# Antibody Fv substitutions against a Spirochaetales chorismate mutase

The target is chorismate mutase from a Spirochaetales bacterium: MESRVVAIRGAIQIAEDSCTAIGEATGRLFHAICMANTLLEEEMISIMFSLTPDLKSMNPATALRRNYPSIMVPLFCTQEAVIEGMLPRTIRVIIHCYSTREEIKHIYLDGAATLRRDLENNYS

The starting Fv, numbered sequentially along each chain: VH: QVHLVQSGAEVKEPGSSVTVSCKASGGSLDTSFVSWVRQAPGQGLEWMGGIIPIFGTATSAQRFQGRVTFTADESTTTVYMDLSSLRSDDTAVYYCARIEVEIQGNYPFGLSDSLESWGQGTLVTVSS VL: EIVMTQSPATLSLSSGERATLSCRASRSLIFALAWYQQKPGQAPRLLIYDISKRATGFSARFAGSGSGTEFTLTISSLQSEDSAIYYCQQLYLRRPSTFGQGTKVEIK

The two are predicted to dock like this:
């Protein structure tokens, strides 16, 4: 099976706008994505974060680089558009990577689990 | 605390097969990552493969693909390793080990805090 | 297959000294690095997972660190009960895993 470029999405909702909360949540989200998709650093092309506007205390890309100082994957962060009804206090991420034809696992943690209902599928 | 008890030692002829069982007491292995690891006399550890019983699918090391199978019983309290086409260099102690995993939907995404245990090991001797 | 290479093969130190064990991966890892301790005649025990998280039952003298392809286990003040063989393992849950060949730590 030839390698192809895929995009892996993730999100996590946090309780408060603080450096500690953003740092811990970013770490949890990235860890879960990497473990569920068995990612090696060399397979990643880019990591792009977004924050809802009510999160201002810390840049998730900075938090990630602090936790993994030797990471070489390009990091980006942007602010989400303000849309009525949007889920508040949410960090989102998209990781572009090379992958074979394995199933891609999108990760939605804590309050963000309401964003994707298909996470309840069973493999076995 | 989940304890793992393995089946007893076996002596096998070359070309035959062996099944080693690993039984949990004090809980099920549903949401455990169960690894099989062997150690030849005087040698290091060799990972053979693993299974998460709730999913029923397994991963094996490339060198064993085609001759190793990992399964779990319906209650997921016992997991099995079946190794076929035995050779003398398969003589080793075979361990099962578990670590609890975090699951979302139908996939694992992390390890649970250090809930780890090993079976006592099963010596499999393949006669020359 | 990801190859894990440990050094040194044997580390002989006096009680109270600092032990530094190295593990190198053939591909860059993010989290998926564990360390195990094995004493003679016993099954291995998980010591460190996710590079630096210490397993229950091990003292703070044990610390894991590293990133990319280079990882280290440090024992800050070597005790007689630390005499064992230590293995690193790259450990993803849905990708084939591998162990390093081990480092034997012994007390002079």
């Amino acid at each position: 099976m030839e390698s192809r470029v895929v995009a892996i999405r993730g999100a996590i909702q946090i309780a408060e706008d603080s450096c500690t909360a953003i740092g811990e949540a970013t770490g949890r989200l990235f860890h879960a994505i990497c473990m569920a998709n068995t990612l090696l650093e060399e397979e990643m092309i880019s990591i792009m974060f977004s924050l809802t506007p009510d999160l201002k205390s810390m840049n998730p890309a900075t938090a990630l680089r602090r936790n993994y100082p030797s990471i070489m994957v390009p990091l980006f962060c942007t602010q989400e558009a303000v849309i009525e009804g949007m889920l508040p206090r949410t960090i989102r991420v998209i990781i572009h990577c090379y992958s074979t034809r394995e199933e891609i696992k999108h990760i939605y943690l804590d309050g963000a689990a309401t964003l994707r209902r298909d996470l309840e599928n069973n493999y076995s | 605390q989940v304890h793992l008890v393995q089946s007893g030692a076996e002596v096998k002829e070359p070309g035959s097969s062996v099944t080693v069982s690993c039984k949990a007491s004090g809980g099920s292995l549903d949401t455990s990552f169960v690894s099989w690891v062997r150690q030849a006399p005087g040698q290091g550890l060799e990972w053979m493969g693993g299974i998460i019983p709730i999913f029923g699918t397994a991963t094996s090391a490339q060198r064993f693909q085609g001759r190793v199978t990992f399964t779990a019983d319906e209650s997921t309290t016992t997991v099995y390793m079946d190794l076929s086409s035995l050779r003398s260099d398969d003589t080793a102690v075979y361990y099962c080990a578990r670590i609890e995993v975090e699951i979302q939907g139908n996939y694992p995404f992390g390890l649970s805090d250090s809930l780890e245990s090993w079976g006592q090991g099963t010596l499999v001797t393949v006669s020359s | 297959e990801i190859v894990m290479t440990q050094s040194p093969a044997t580390l002989s130190l006096s009680s109270g000294e600092r032990a530094t064990l190295s593990c190198r991966a053939s591909r860059s890892l993010i989290f998926a690095l564990a360390w195990y301790q094995q004493k003679p005649g016993q099954a291995p025990r998980l010591l460190i997972y996710d590079i630096s998280k210490r397993a229950t039952g091990f003292s703070a003298r044990f610390a894991g660190s590293g990133s990319g392809t280079e990882f280290t286990l440090t024992i800050s003040s070597l005790q007689s009960e630390d005499s064992a063989i230590y293995y690193c393992q790259q450990l993803y849950l849905r990708r084939p895993s591998t162990f390093g060949q081990g480092t034997k730590v012994e007390i002079k």

All structures and binding outcomes here were computed, and none was measured.

## Step 1: VL L29F

With VL L29F, the design ranked worse. The original leucine in CDR-L1 only grazed target L40, and the phenylalanine variant could not be placed reliably. The ring may have been too bulky for the loop, but no contacts could confirm this. The starting design remained the parent.

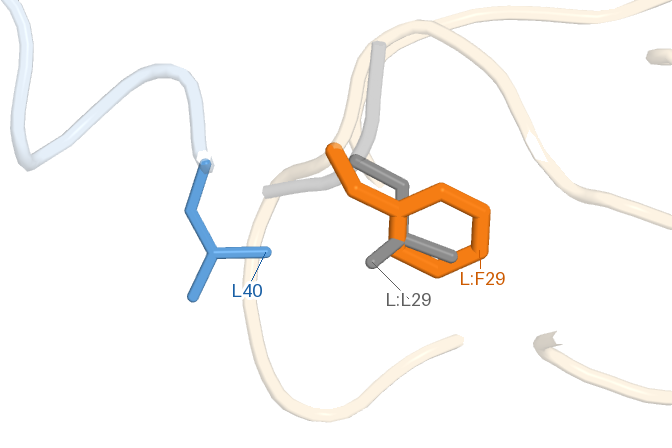
VL L29F near target L40, with the old side chain in gray, the new one in orange and target residues in blue. In every panel, a dashed line is a polar contact in that particular model; a bond that most other predictions lack is treated as absent in the text.

## Step 2: VL R27Q

VL R27Q left predicted binding unchanged. Glutamine still lay against target E42 but gave up arginine's salt bridge to it. Elsewhere, VL gained contacts with target M35 and Y68, while VH Y107 lost several. Either these shifts balanced out or the charge pair contributed little. R27 was retained.

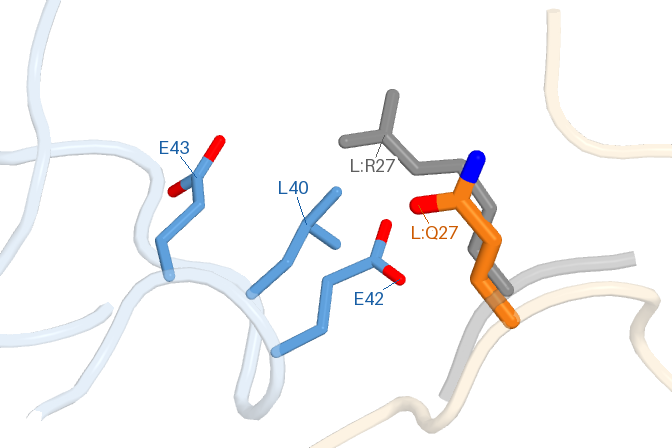
VL R27Q with target L40, E42 and E43.

## Step 3: VL S28T

Predicted affinity held level after VL S28T. Serine had touched and hydrogen-bonded to target E41, whereas threonine made a backbone-to-backbone bond with E41 and further hydrogen bonds with E42. Both small hydroxyl residues seemed to suit this acidic patch, and the extra bonds brought no advantage. The parent kept serine.

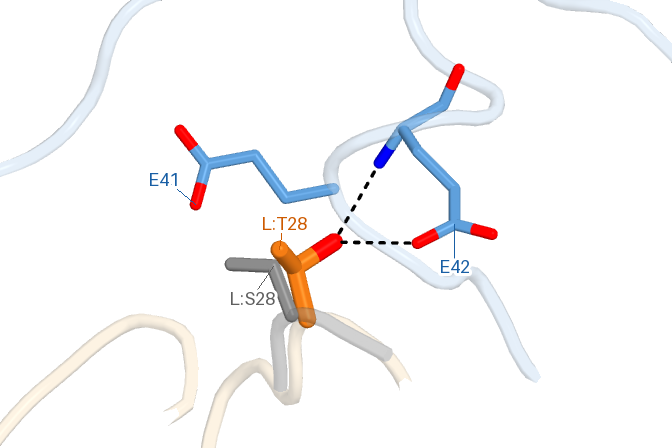
VL S28T beside target E41 and E42.

## Step 4: VH F109I

Predicted affinity increased with VH F109I. Phenylalanine in CDR-H3 had rested against target A32. Isoleucine preserved that contact and added a hydrogen bond from its backbone to target H31, while VL L93 came into contact with target M35. The smaller hydrophobic side chain plausibly let the loop settle closer to the helix. This variant became the parent.

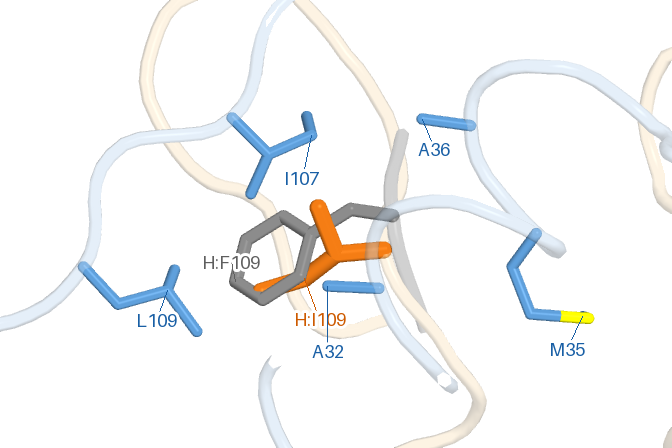
VH F109I with target A32, M35, A36, I107 and L109.

## Step 5: VL D50E

The VL D50E variant ranked about the same as the parent. Aspartate and glutamate in CDR-L2 each touched target H31 and hydrogen-bonded to it. The histidine could apparently pair with a carboxylate at either reach, and the substitution was not carried forward.

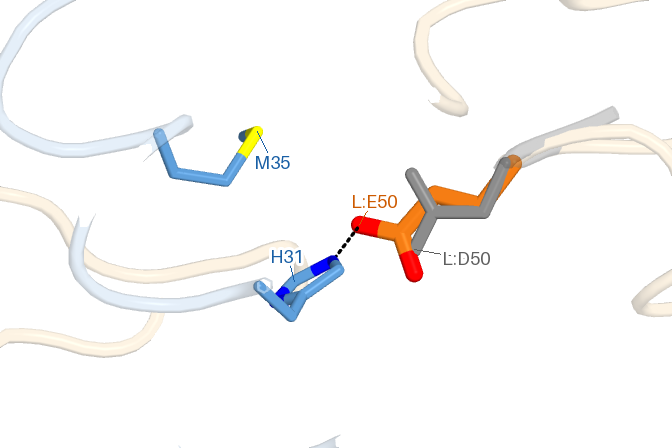
VL D50E near target H31 and M35.

## Step 6: VL L93F

VL L93F made no clear difference to predicted binding. Like leucine, phenylalanine sat against target M35, which neighbouring VL Y92 now touched too. The flexible methionine seemed to accept either an aliphatic or an aromatic partner in CDR-L3. L93 stayed.

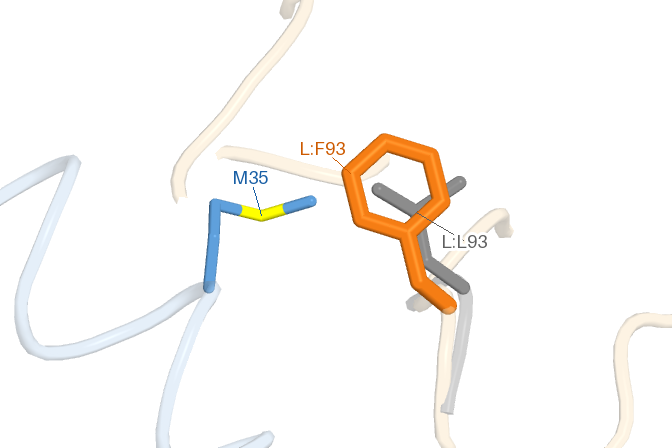
VL L93F beside target M35.

## Step 7: VL F31D

Predicted binding was sharply reduced by VL F31D. The CDR-L1 ring had covered target H31, C34 and Y68, and with aspartate the binding arrangement became uncertain. A short, charged side chain probably could not replace that nonpolar surface and would be costly to bury. The substitution was dropped.

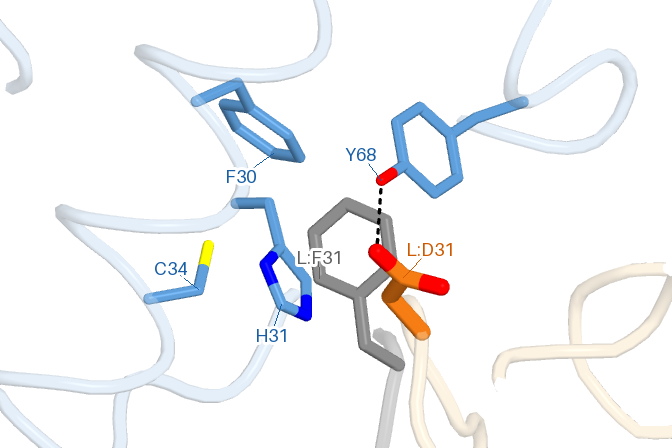
VL F31D with target F30, H31, C34 and Y68.

## Step 8: VL L29F

Introduced into the parent carrying VH I109, VL L29F ranked worse. Leucine had no consistent target contact here, phenylalanine only brushed target L40, and VL Y92 lost touch with target L39. With two similar results at a position so little engaged with the target, the likelier explanation was an effect on CDR-L1 shape. L29 was kept.

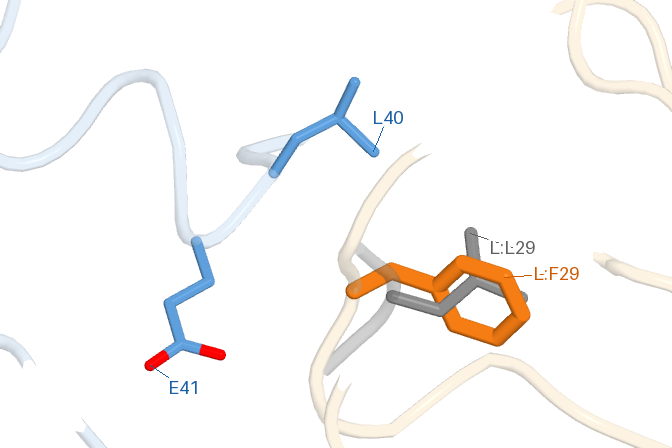
VL L29F near target L40 and E41.

## Step 9: VL I30L

VL I30L improved predicted binding. Isoleucine had contacted target F30, C34, E41 and M44; leucine kept the first three and exchanged M44 for Y68. Moving the branch away from the backbone may have given a better fit in this largely hydrophobic patch. The gain came even though VL Y92 lost contact with target T38 and L39, and the variant became the parent.

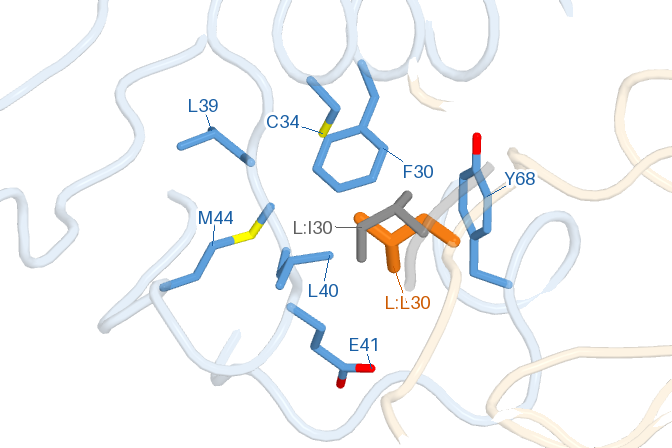
VL I30L among target F30, C34, L39, L40, E41, M44 and Y68.

## Step 10: VH I99L

The ranking was essentially unchanged by VH I99L. Neither residue at this CDR-H3 position engaged the target consistently, so a conservative swap had little to act on. VL R94 moved near the like-charged target R101 without evident cost. The parent was retained.

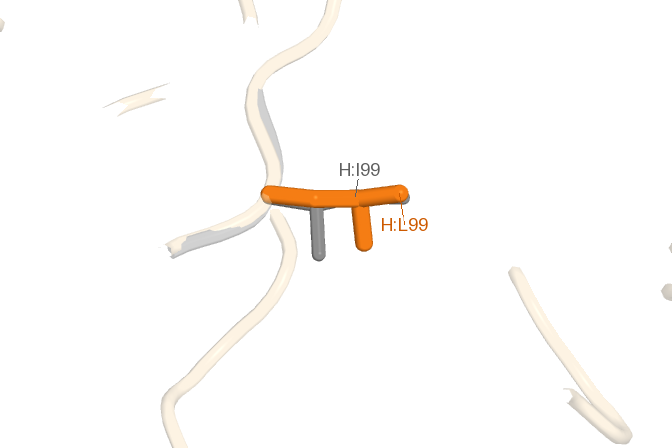
VH I99L, with no target residue close enough to be drawn.

## Step 11: VH G110M

With VH G110M, predicted affinity decreased steeply. Glycine in CDR-H3 had just skimmed target H31 and M35, while methionine pressed against M35. New contacts appeared nearby, but VH P108 lost its backbone hydrogen bond to target A36, VL L93 left M35, and VL S28 stopped packing against target E41. These exchanges alone did not explain so large a drop. The loop may have needed glycine's small size or backbone freedom, and G110 stayed.

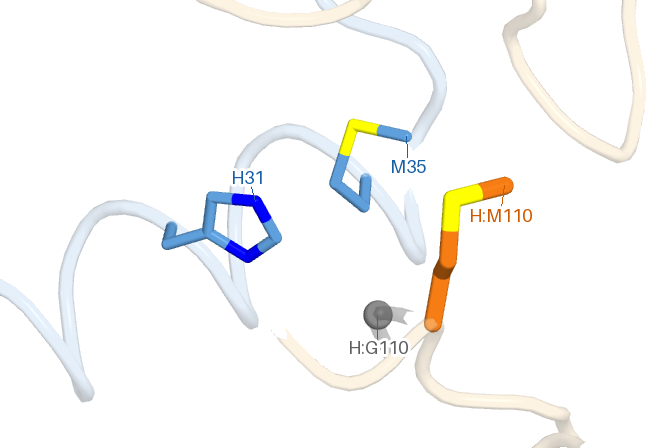
VH G110M beside target H31 and M35.

## Step 12: VL R95L

Predicted binding remained comparable with VL R95L. Arginine in CDR-L3 had lain across target T38 and L40, hydrogen-bonded to the T38 backbone and formed a salt bridge with target E43, while sitting near the positive target R101. Leucine kept only the packing, and VH Y107 exchanged a bond to target E103 for contacts with A36, H106 and I107. Nonpolar contact seemed sufficient, perhaps because arginine's attractions were partly offset by repulsion. R95 was retained.

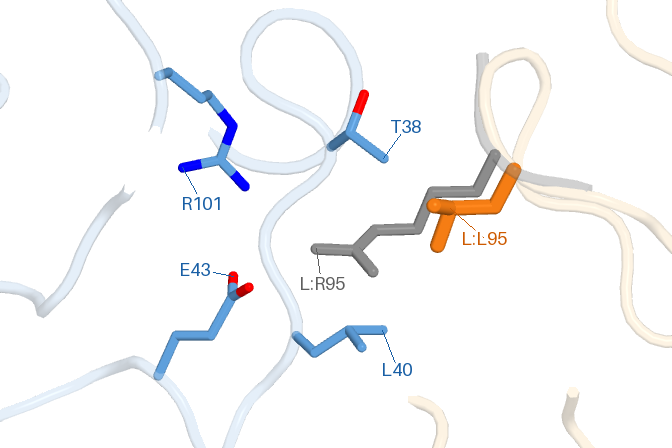
VL R95L with target T38, L40, E43 and R101.

## Step 13: VL R95S

VL R95S reduced predicted binding. Serine lost arginine's polar interactions, as leucine had, but also lost target L40 and scarcely reached T38. Together, the two variants suggested that covering these residues mattered more than charge. The parent again kept R95.

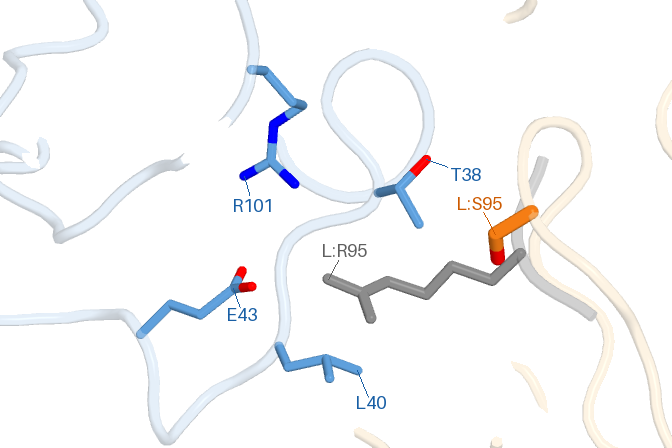
VL R95S with target T38, L40, E43 and R101.

## Step 14: VL L30M

The design with VL L30M ranked level with the parent. Methionine kept leucine's contacts with target F30, C34, E41 and Y68 and added L40 and M44. VH Y107 shifted as in step 12, VH P108 lost its bond to target A36, and VL F31 left target M35. Those losses, or the cost of ordering a flexible side chain, may have cancelled the wider reach. L30 stayed.

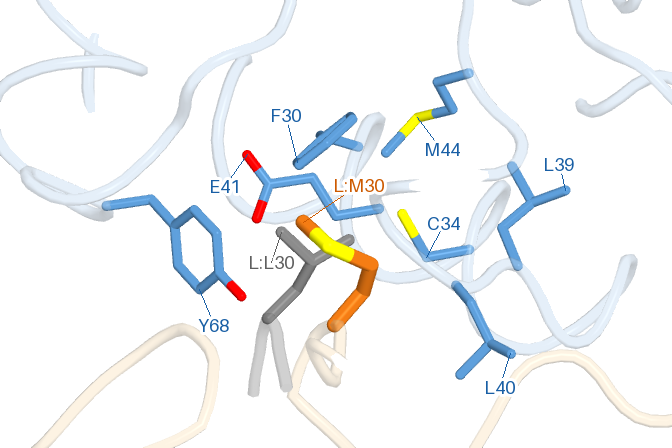
VL L30M among target F30, C34, L39, L40, E41, M44 and Y68.

## Step 15: VL Y92L

Predicted affinity increased after VL Y92L. In the parent, this CDR-L3 tyrosine had contacted only target L40, whereas leucine nestled against M35, T38 and L39. Tyrosine had reached those residues in the starting design, so the benefit may have come from a snugger fit by the smaller side chain. The substitution was carried forward.

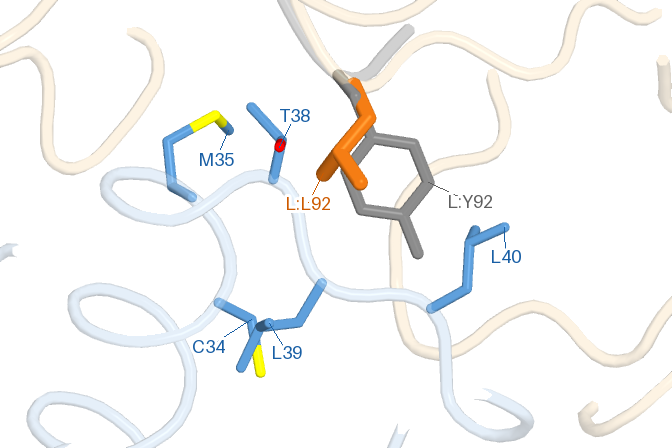
VL Y92L with target C34, M35, T38, L39 and L40.

## The resulting design

The best design combined VH F109I, VL I30L and VL Y92L. It ranked far better than the start, and its predicted interface was moderately confident.

Final sequence: VH: QVHLVQSGAEVKEPGSSVTVSCKASGGSLDTSFVSWVRQAPGQGLEWMGGIIPIFGTATSAQRFQGRVTFTADESTTTVYMDLSSLRSDDTAVYYCARIEVEIQGNYPIGLSDSLESWGQGTLVTVSS VL: EIVMTQSPATLSLSSGERATLSCRASRSLLFALAWYQQKPGQAPRLLIYDISKRATGFSARFAGSGSGTEFTLTISSLQSEDSAIYYCQQLLLRRPSTFGQGTKVEIK

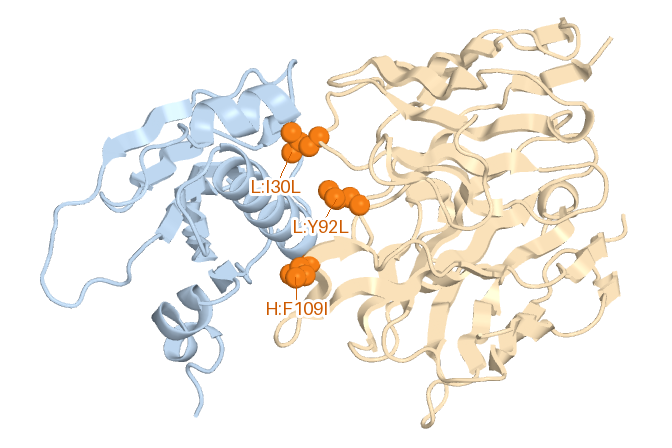
The whole final complex, with the target in pale blue, the binder in pale orange and side chains that differ from the start as orange spheres.

## What the predictions favor

The predictions favored well-fitted hydrophobic side chains along the target's F30–A36 helix, the following loop and Y68. The preferred residues were isoleucine at VH 109 against target A32, leucine or methionine at VL 30 against target F30 and Y68, and leucine at VL 92 against target M35, T38 and L39. VL 31 favored its aromatic ring over aspartate, and VL 95 needed enough length, from arginine or leucine, to cover target T38 and L40.

Polar contacts were more forgiving: either acid served at VL 50, as did either small hydroxyl residue at VL 28. The salt bridges from VL 27 and VL 95 could each be lost without a clear predicted penalty.

The changes to avoid were charge in place of VL F31, a short side chain at VL 95, and added bulk at VH G110 or VL L29. Extra contacts alone were a poor guide to predicted affinity.